Researcher: The target is the flagellar assembly factor FliW from Candidatus Brocadiaceae, possibly one domain of it: MLKMKEKLNENDSIVNLSTEKFGNLHIKKKNIIAFDNGVLGFEDLRQFVIVNIEECLPFEWLVSVEDPLIAFPILNPMPFFTDYNPMKSLFDLAPLASNDKEDLEIFCMVTLGNSPTDVTINLKGPIFVNMKNKKGKQCVLTEDYYSLHHPLLRA

The starting binder is a nanobody, numbered sequentially along its chain: QVQLVESGGGSVQAGGSLRLSCAASGNISIVKTMGWFRQGPGKEREGVASIGTSDGTTYYTDSVKGRFTISQDNAKNTIYLQMNSLKPEDTAMYFCAGSRSIFAFLPLPKNWRYWGRGTQVTVSS

Co-folded model of the target and the binder:
């Protein structure tokens, strides 16, 4: 009872992010995802939010809270690649503090290019997010057959 | 608001052809991708074909490539699905769909905002 009553709704407080791509974002602190090791190439950025706009769906954006000029387009790969199994080789997801793998969402960073046919997806570097506890981790798969620049659309 | 109305469904024997139409009305300038989805008995809704409304670029699911052709007539705000060499497994309710995104992809029906009521296609052997 004391912990519930004494906690001001700090997780409901709003953080304002000035971005070039999305303008001003008003983000609840409870939606911030902690990446304790950052992401590859940006290991010092450890707080992100996932945002979207309808015009860019299905792509969502992993936007740094610490440096909102840094944003990565991301996509859930599973509807596109039925043989993609990023969890087969990843038995150590303990940093995500998840008791149930069903709590994890899987994303990959994408390169958008000039048209939908130019989109490539990084299947070698999946990002796992636990939406309950708001923790995320980017992993590097060891299998050589996963590509960093896999075409999203096949003829 | 955007409204989508399908027509052209019906019954045909295997090997036959049908042409579906979907007329769009309302605030259609915001629709960047249109397409066709289908749902067979006891199956989930699946994407069939899509077309970019501005550049005319088309995409097809593998099971219909070479048999189905999506097209558009922007003067009539209408898309078509020409279905040739029909098979019994093509039997389904066919839905017209639209999205505000140029990246609306066939594997992701949940990312398509606008839907018609559907038109039935039945292919008998």
């Amino acid at each position: 009872m004391l912990k519930m009553k004494e906690k001001l709704n700090e997780n409901d407080s709003i953080v304002n992010l000035s971005t070039e791509k999305f303008g001003n974002l008003h983000i609840k602190k409870k939606n911030i995802i902690a990446f304790d090791n950052g992401v590859l190439g940006f290991e010092d950025l450890r707080q992100f939010v996932i945002v979207n706009i309808e015009e860019c769906l299905p792509f969502e954006w992993l936007v740094s809270v610490e440096d909102p000029l840094i944003a990565f387009p991301i996509l859930n790969p599973m509807p596109f690649f039925t043989d993609y199994n990023p969890m087969k080789s990843l038995f150590d997801l303990a940093p995500l503090a998840s008791n149930d793998k069903e709590d994890l969402e899987i994303f990959c960073m994408v390169t958008l290019g000039n048209s939908p046919t130019d989109v490539t997806i990084n299947l070698k570097g999946p990002i796992f997010v636990n939406m309950k506890n708001k923790k995320g981790k980017q992993c590097v798969l060891t299998e050589d057959y996963y590509s960093l620049h896999h075409p999203l659309l096949r003829a | 608001q955007v409204q989508l109305v399908e027509s052209g469904g019906g019954s045909v024997q295997a090997g036959g052809s049908l042409r579906l139409s979907c007329a769009a009305s309302g605030n259609i300038s915001i629709v960047k991708t249109m397409g066709w989805f289908r749902q067979g008995p006891g199956k989930e809704r699946e994407g069939v074909a899509s077309i970019g409304t501005s550049d005319g670029t088309t995409y097809y699911t593998d099971s219909v490539k070479g048999r189905f052709t999506i097209s558009q007539d922007n003067a009539k705000n209408t898309i078509y699905l020409q279905m040739n060499s029909l098979k019994p497994e093509d039997t389904a309710m066919y839905f017209c769909a639209g999205s505000r995104s140029i990246f609306a992809f066939l594997p992701l029906p949940k990312n398509w905002r606008y839907w018609g009521r559907g038109t039935q296609v039945t292919v008998s052997s």

Where does it sit?

Modeller: Mainly against the target's Glu54 to Phe59 loop, with further contacts around Phe80, Pro116 and Leu153. The binder's CDR3 supplies most of the interface. All structures here are computed, as is every verdict on whether binding rises, falls or holds. Each variant is compared with the template, the best design up to that point.

Researcher: What does Ser101Gln + Phe103Val do in CDR3?

Modeller: Predicted binding is greatly reduced. In the template, Ser101 hydrogen-bonds to the backbone of target Glu55 and Leu57, while Phe103 rests against target Phe59, Pro116 and Val119. The variant has no reliable pose. Glutamine may be too long and valine too short, but their effects cannot be separated.

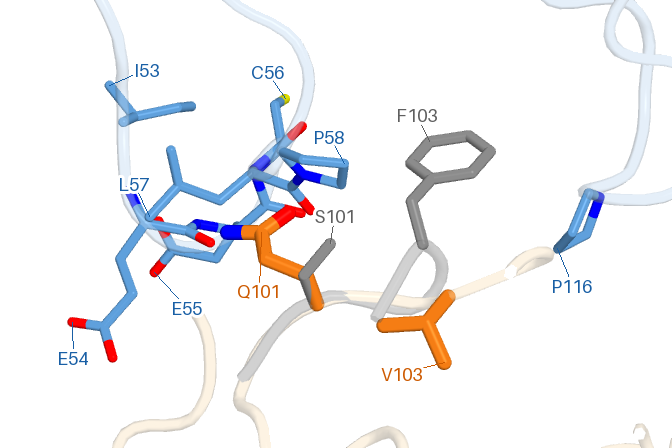
Ser101Gln + Phe103Val laid onto the template's pose near target Glu55, Leu57 and Pro116, with old side chains gray, new ones orange and target residues blue. The close-ups each come from a single predicted structure, whose polar contacts are dashed; a bond that most other predictions lack is treated as absent in the text.

Researcher: And Ile102Ala + Phe103Ala?

Modeller: The predicted effect is strongly negative, with no dependable placement. Ile102 only grazes target Glu55 and Pro116, so losing the neighbouring ring's hydrophobic packing is the likelier cause.

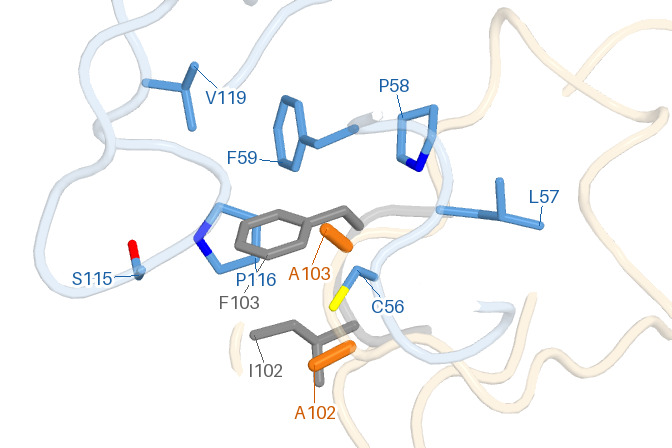
Ile102Ala + Phe103Ala near target Phe59, Pro116 and Val119.

Researcher: What about Tyr59Arg in CDR2, as Tyr59Arg + Phe103Leu?

Modeller: The modelled interaction gets weaker, and the pose is uncertain. The binder's Tyr59 normally lies against target Thr117 and Leu153. Arginine brings charge there, while leucine at 103 stays hydrophobic but lacks a flat ring. Either could be responsible.

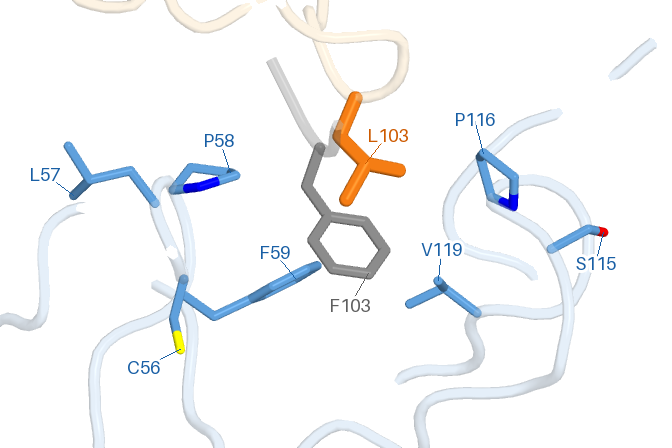
Phe103Leu near target Phe59, Pro116 and Val119.

Researcher: How does Phe103Ile + Phe105Val fare?

Modeller: It is expected to reduce affinity sharply. The binder's Phe105 covers target Pro58, Phe59, Phe80, Leu152 and Leu153. Smaller branched side chains at both positions may leave too much hydrophobic surface unfilled, though no trustworthy pose emerges to show it.

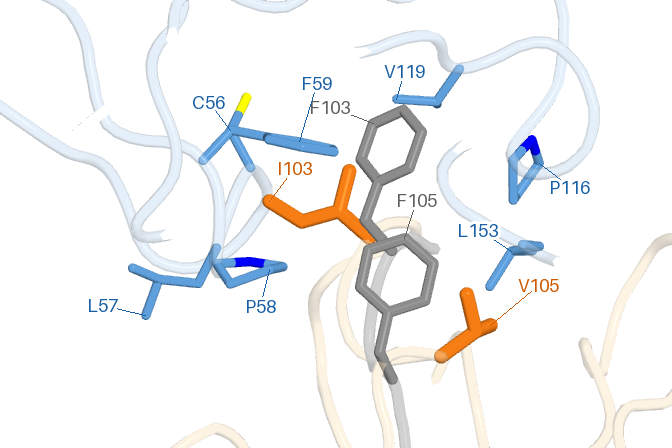
Phe103Ile + Phe105Val laid onto the template's pose near target Pro58, Phe59 and Leu153.

Researcher: What happens with Ile102Ala + Pro107Tyr?

Modeller: Predicted binding is essentially unchanged, so the template stays. Ala102 is as peripheral as isoleucine, and Tyr107 meets target Phe80 as proline does. The binder gains contacts with target Ser115 and Pro116, but Phe105 and Leu108 lose Phe80, and Leu108 also loses Pro79. Tolerance of Ala102 here supports blaming Phe103Ala for the earlier loss.

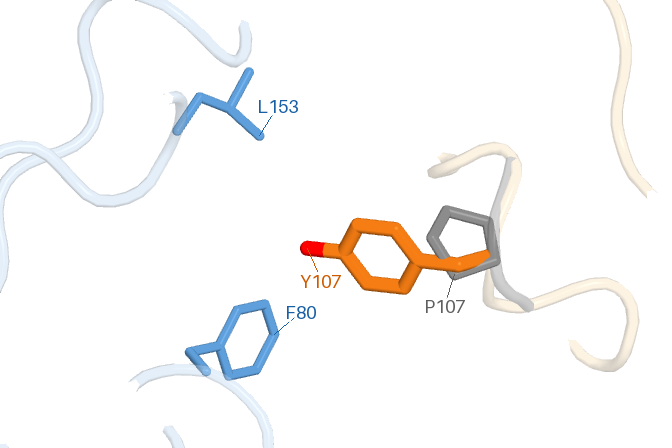
Pro107Tyr near target Phe80 and Leu153, with the old binder laid onto the new pose.

Researcher: And Phe103Tyr + Phe105Leu?

Modeller: The predicted effect is positive, and this becomes the template. Tyr103 keeps the ring's contacts, adds target Leu112 and hydrogen-bonds to the backbone of target Gly113, presumably through its hydroxyl. Leu105 still reaches Pro58, Phe80 and Leu153 but gives up Phe59 and Leu152. The new bond is a plausible explanation, though neither substitution appears alone.

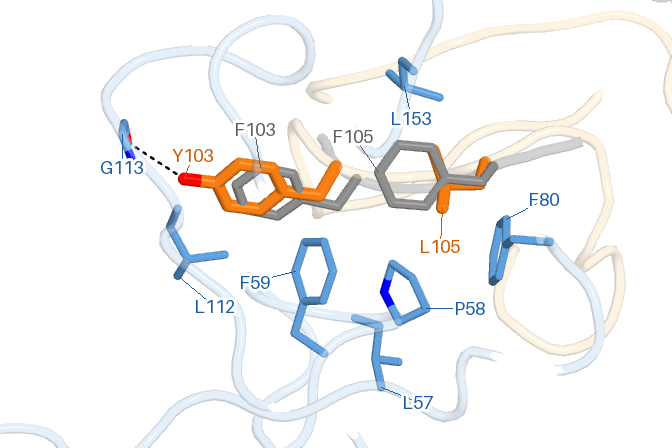
Phe103Tyr + Phe105Leu near target Phe59, Phe80, Leu112 and Gly113.

Researcher: What does Ser101His + Tyr103Ala give?

Modeller: A much weaker modelled interaction, without a credible pose. Alanine can provide neither the ring packing nor the bond to target Gly113, and histidine may crowd the target backbone that serine binds.

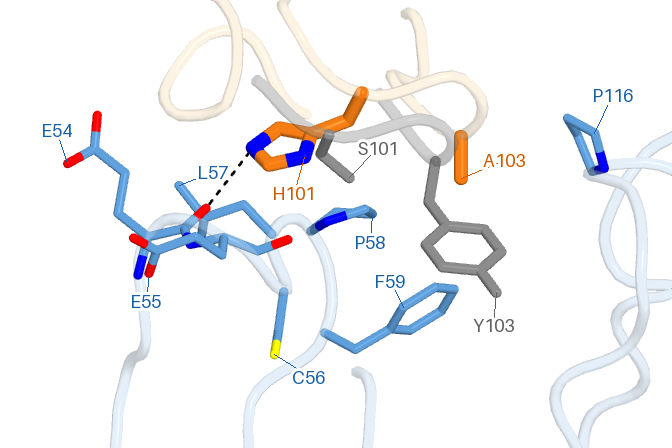
Ser101His + Tyr103Ala near target Glu55, Leu57 and Phe59.

Researcher: What about Pro107Ser alone?

Modeller: Predicted binding is improved, and the substitution is carried forward. In this template proline only brushes target Phe80, as does serine, and Tyr103 loses its packing against target Pro116. The contacts do not explain the gain; freeing the CDR3 backbone from proline's constraint is one possibility.

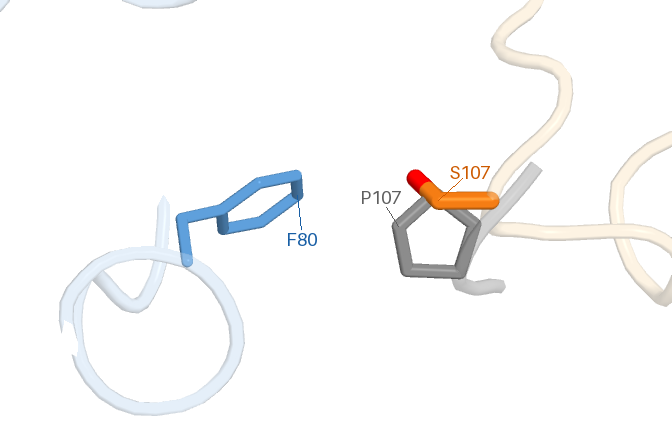
Pro107Ser beside target Phe80.

Researcher: And Arg113Tyr, toward the end of CDR3?

Modeller: It is expected to reduce affinity. The binder's Arg113 lies against target Glu54 and forms a salt bridge with it, whereas neutral tyrosine hardly reaches it. This single substitution suggests that positive charge matters beside the acidic loop.

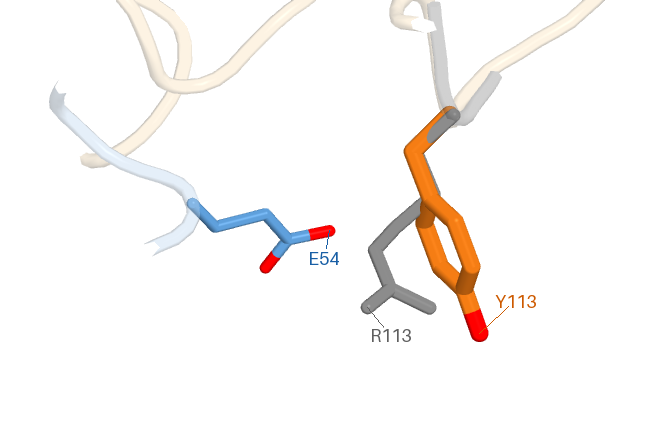
Arg113Tyr beside target Glu54.

Researcher: How does Asp55Gln + Ile102Arg do, spanning CDR2 and CDR3?

Modeller: The modelled interaction gets stronger, making this the template. Both old side chains only skim the target. The binder's Gln55 now hydrogen-bonds to the backbone of target Asn114 and leans on Ser115, which binder Thr57 also picks up, while Arg102 packs against Asn114. Longer polar side chains seem to suit this polar loop, though the credit cannot be divided. Binder Asn111 and Arg113 lose packing on target Pro58 and Glu54, respectively.

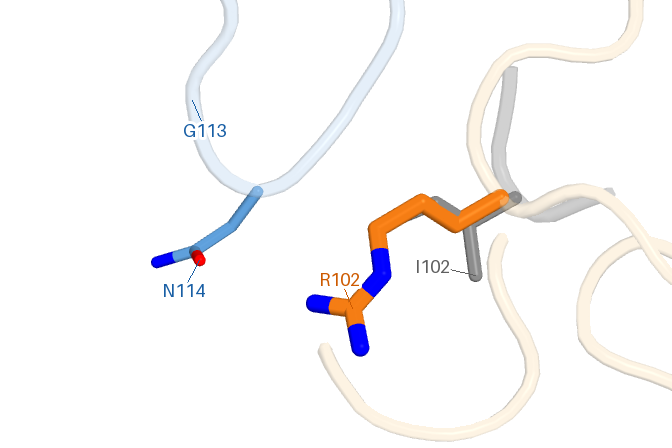
Ile102Arg near target Gly113 and Asn114.

Researcher: What about Arg102Tyr + Leu108Ile?

Modeller: The predicted effect is about neutral, and neither is kept. Tyr102 trades target Asn114 for packing and a main-chain hydrogen bond with target Glu55. Ile108 meets target Pro58 just as leucine does, and Tyr103 regains Pro116. Position 102 apparently has more than one useful arrangement.

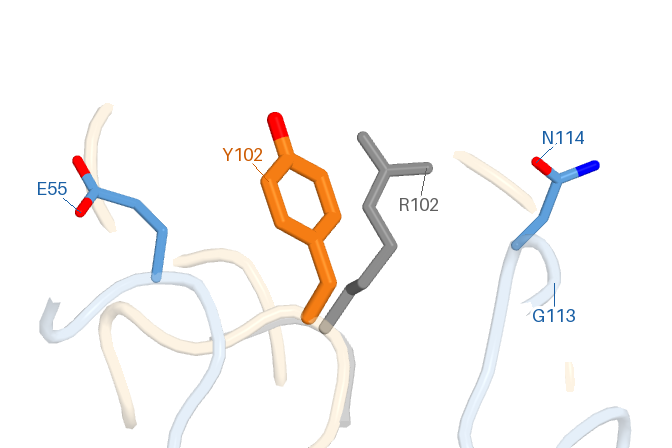
Arg102Tyr near target Glu55, Gly113 and Asn114.

Researcher: And Thr58Ser + Arg102Glu?

Modeller: Predicted binding is heavily reduced. The binder's Thr58 has only a faint contact with target Thr117, and serine has no consistent one. Glu102 loses the packing on target Asn114 and sits loosely near Glu55 and Pro116, where Glu55 may repel it. Tyr103 also loses its Gly113 bond and Ser115 contact. The charge reversal looks the likelier cause, but it is not isolated.

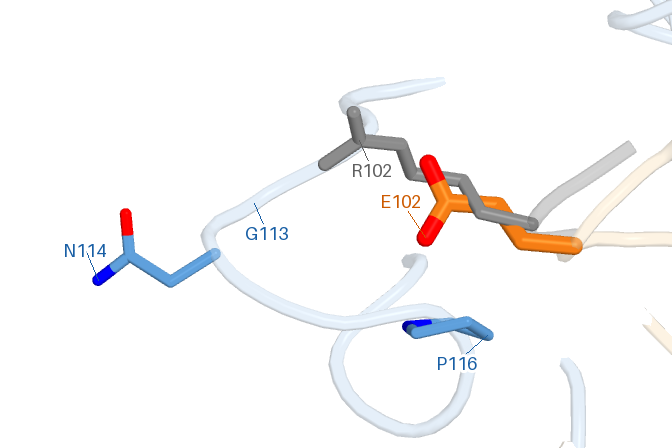
Arg102Glu near target Gly113, Asn114 and Pro116.

Researcher: What does Arg100Ser + Arg102Asn do?

Modeller: Its predicted effect is negative. The binder's Arg100 forms salt bridges with target Glu54 and Glu55, which serine cannot replace. Asn102 makes only glancing contacts instead of packing on Asn114, and Tyr103 loses target Cys56. Since neutral residues are tolerated at 102 elsewhere, the lost salt bridges probably matter more.

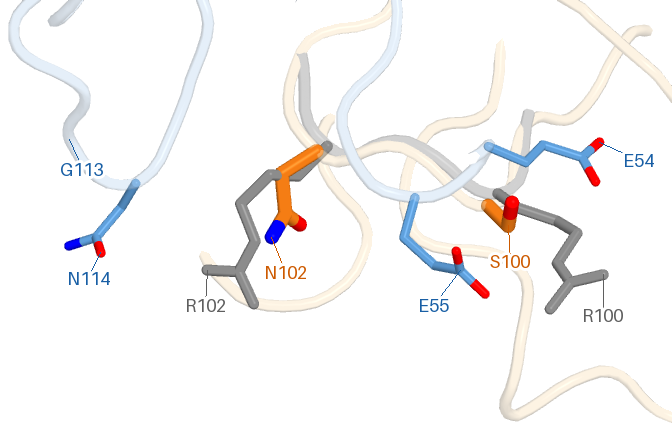
Arg100Ser + Arg102Asn near target Glu54, Glu55 and Asn114.

Researcher: How about Tyr103Arg + Asn111Gly?

Modeller: The modelled interaction gets far weaker, and the binder adopts a different pose. Arg103 leaves the tyrosine's site, pairing with target Glu60 and Glu105 and lying against Ile50, Phe107 and Met131. Gly111 loses asparagine's packing on target Leu57 and only skirts Asn52 to Glu54. The new salt bridges apparently cannot compensate for the original fit.

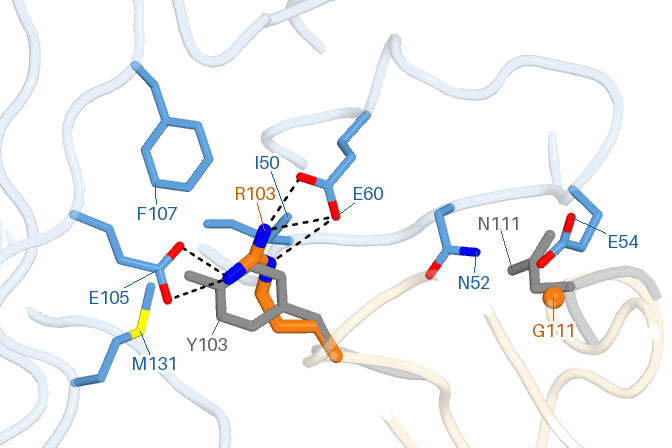
Tyr103Arg + Asn111Gly near target Glu54, Glu60, Glu105 and Phe107, with the old binder laid onto the new pose.

Researcher: And Thr57Gln + Ser101Leu?

Modeller: A large drop in affinity is expected, with no settled pose. In the template, binder Thr57 rests on target Ser115 and Thr117, and Ser101 nestles against target Glu55 to Leu57. Leucine is bulkier and has no hydroxyl for those backbone bonds, although Gln57 may contribute too.

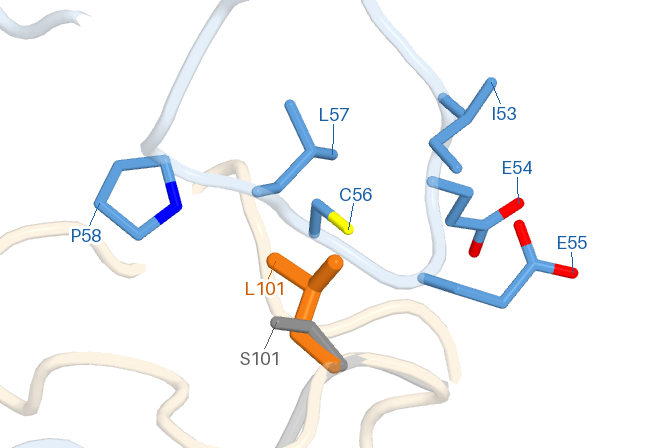
Ser101Leu laid onto the template's pose near target Glu55, Cys56 and Leu57.

Researcher: What happens with Thr58Tyr + Tyr103Val?

Modeller: Predicted binding is much reduced, and the binder cannot be placed reliably. Valine lacks the reach and hydroxyl of Tyr103, which spans target Cys56, Phe59, Leu112, Gly113 and Ser115. Added bulk at the binder's marginal position 58 could also interfere.

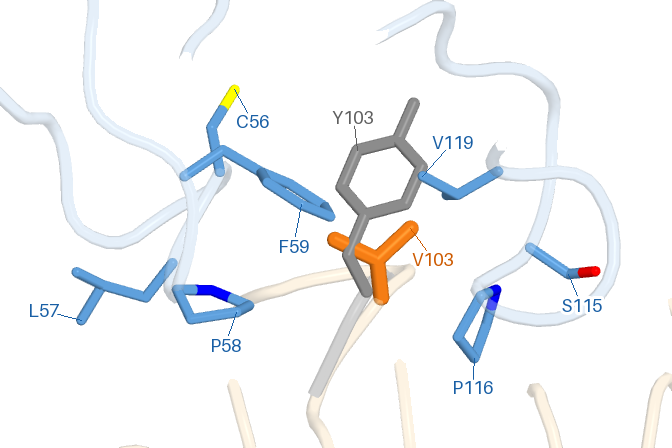
Tyr103Val laid onto the template's pose near target Cys56, Phe59 and Ser115.

Researcher: And Tyr103Gly alone?

Modeller: The predicted effect is severely negative, with no convincing pose. Glycine removes the side chain behind the packing and the Gly113 bond, and may loosen the loop. Changing this position is enough by itself to undo the modelled interface.

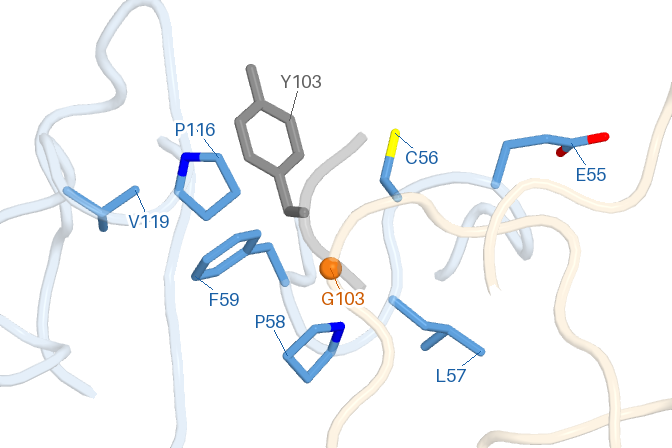
Tyr103Gly near target Cys56, Phe59 and Pro116.

Researcher: Which design comes out best overall?

Modeller: The one carrying Asp55Gln + Ile102Arg + Phe103Tyr + Phe105Leu + Pro107Ser, with a confidently modelled interface and far better predicted binding than the start: QVQLVESGGGSVQAGGSLRLSCAASGNISIVKTMGWFRQGPGKEREGVASIGTSQGTTYYTDSVKGRFTISQDNAKNTIYLQMNSLKPEDTAMYFCAGSRSRYALLSLPKNWRYWGRGTQVTVSS

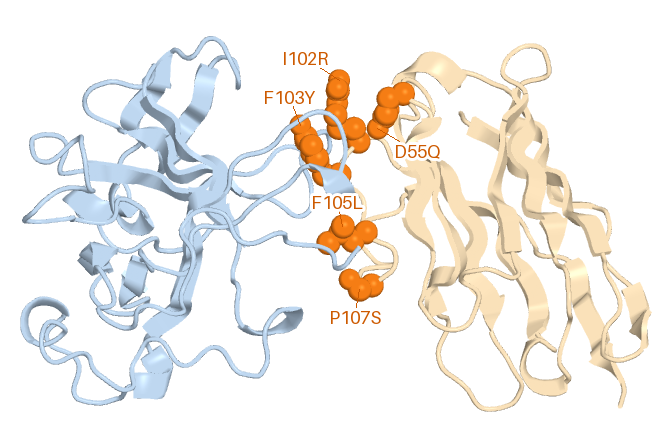
The whole final complex, with the target pale blue, the binder pale orange and side chains that differ from the start as orange spheres.

Researcher: So what does this target want from a binder?

Modeller: The predictions favor an aromatic residue at binder position 103, particularly tyrosine, which packs against target Phe59 and Leu112 while bonding to the Gly113 backbone. They favor arginines at 100 and 113 facing the acidic loop, and small, hydrogen-bonding serine at 101, although its replacements all come with other substitutions. Leucine at 105 suffices to cover target Pro58, Phe80, Pro116 and Leu153, and serine is preferred to proline at 107.

Around the edge, binder Gln55, Thr57 and Arg102 engage the target's Asn114 to Thr117 stretch, and Tyr59 rests on target Leu153. Framework Asp62 forms a salt bridge with target Arg154, and Lys65 bonds to the Ala155 backbone, though neither is varied.

The predictions argue against losing the ring at 103 or the arginines facing target Glu54 and Glu55 and, less certainly, against bulk at 101 or negative charge at 102.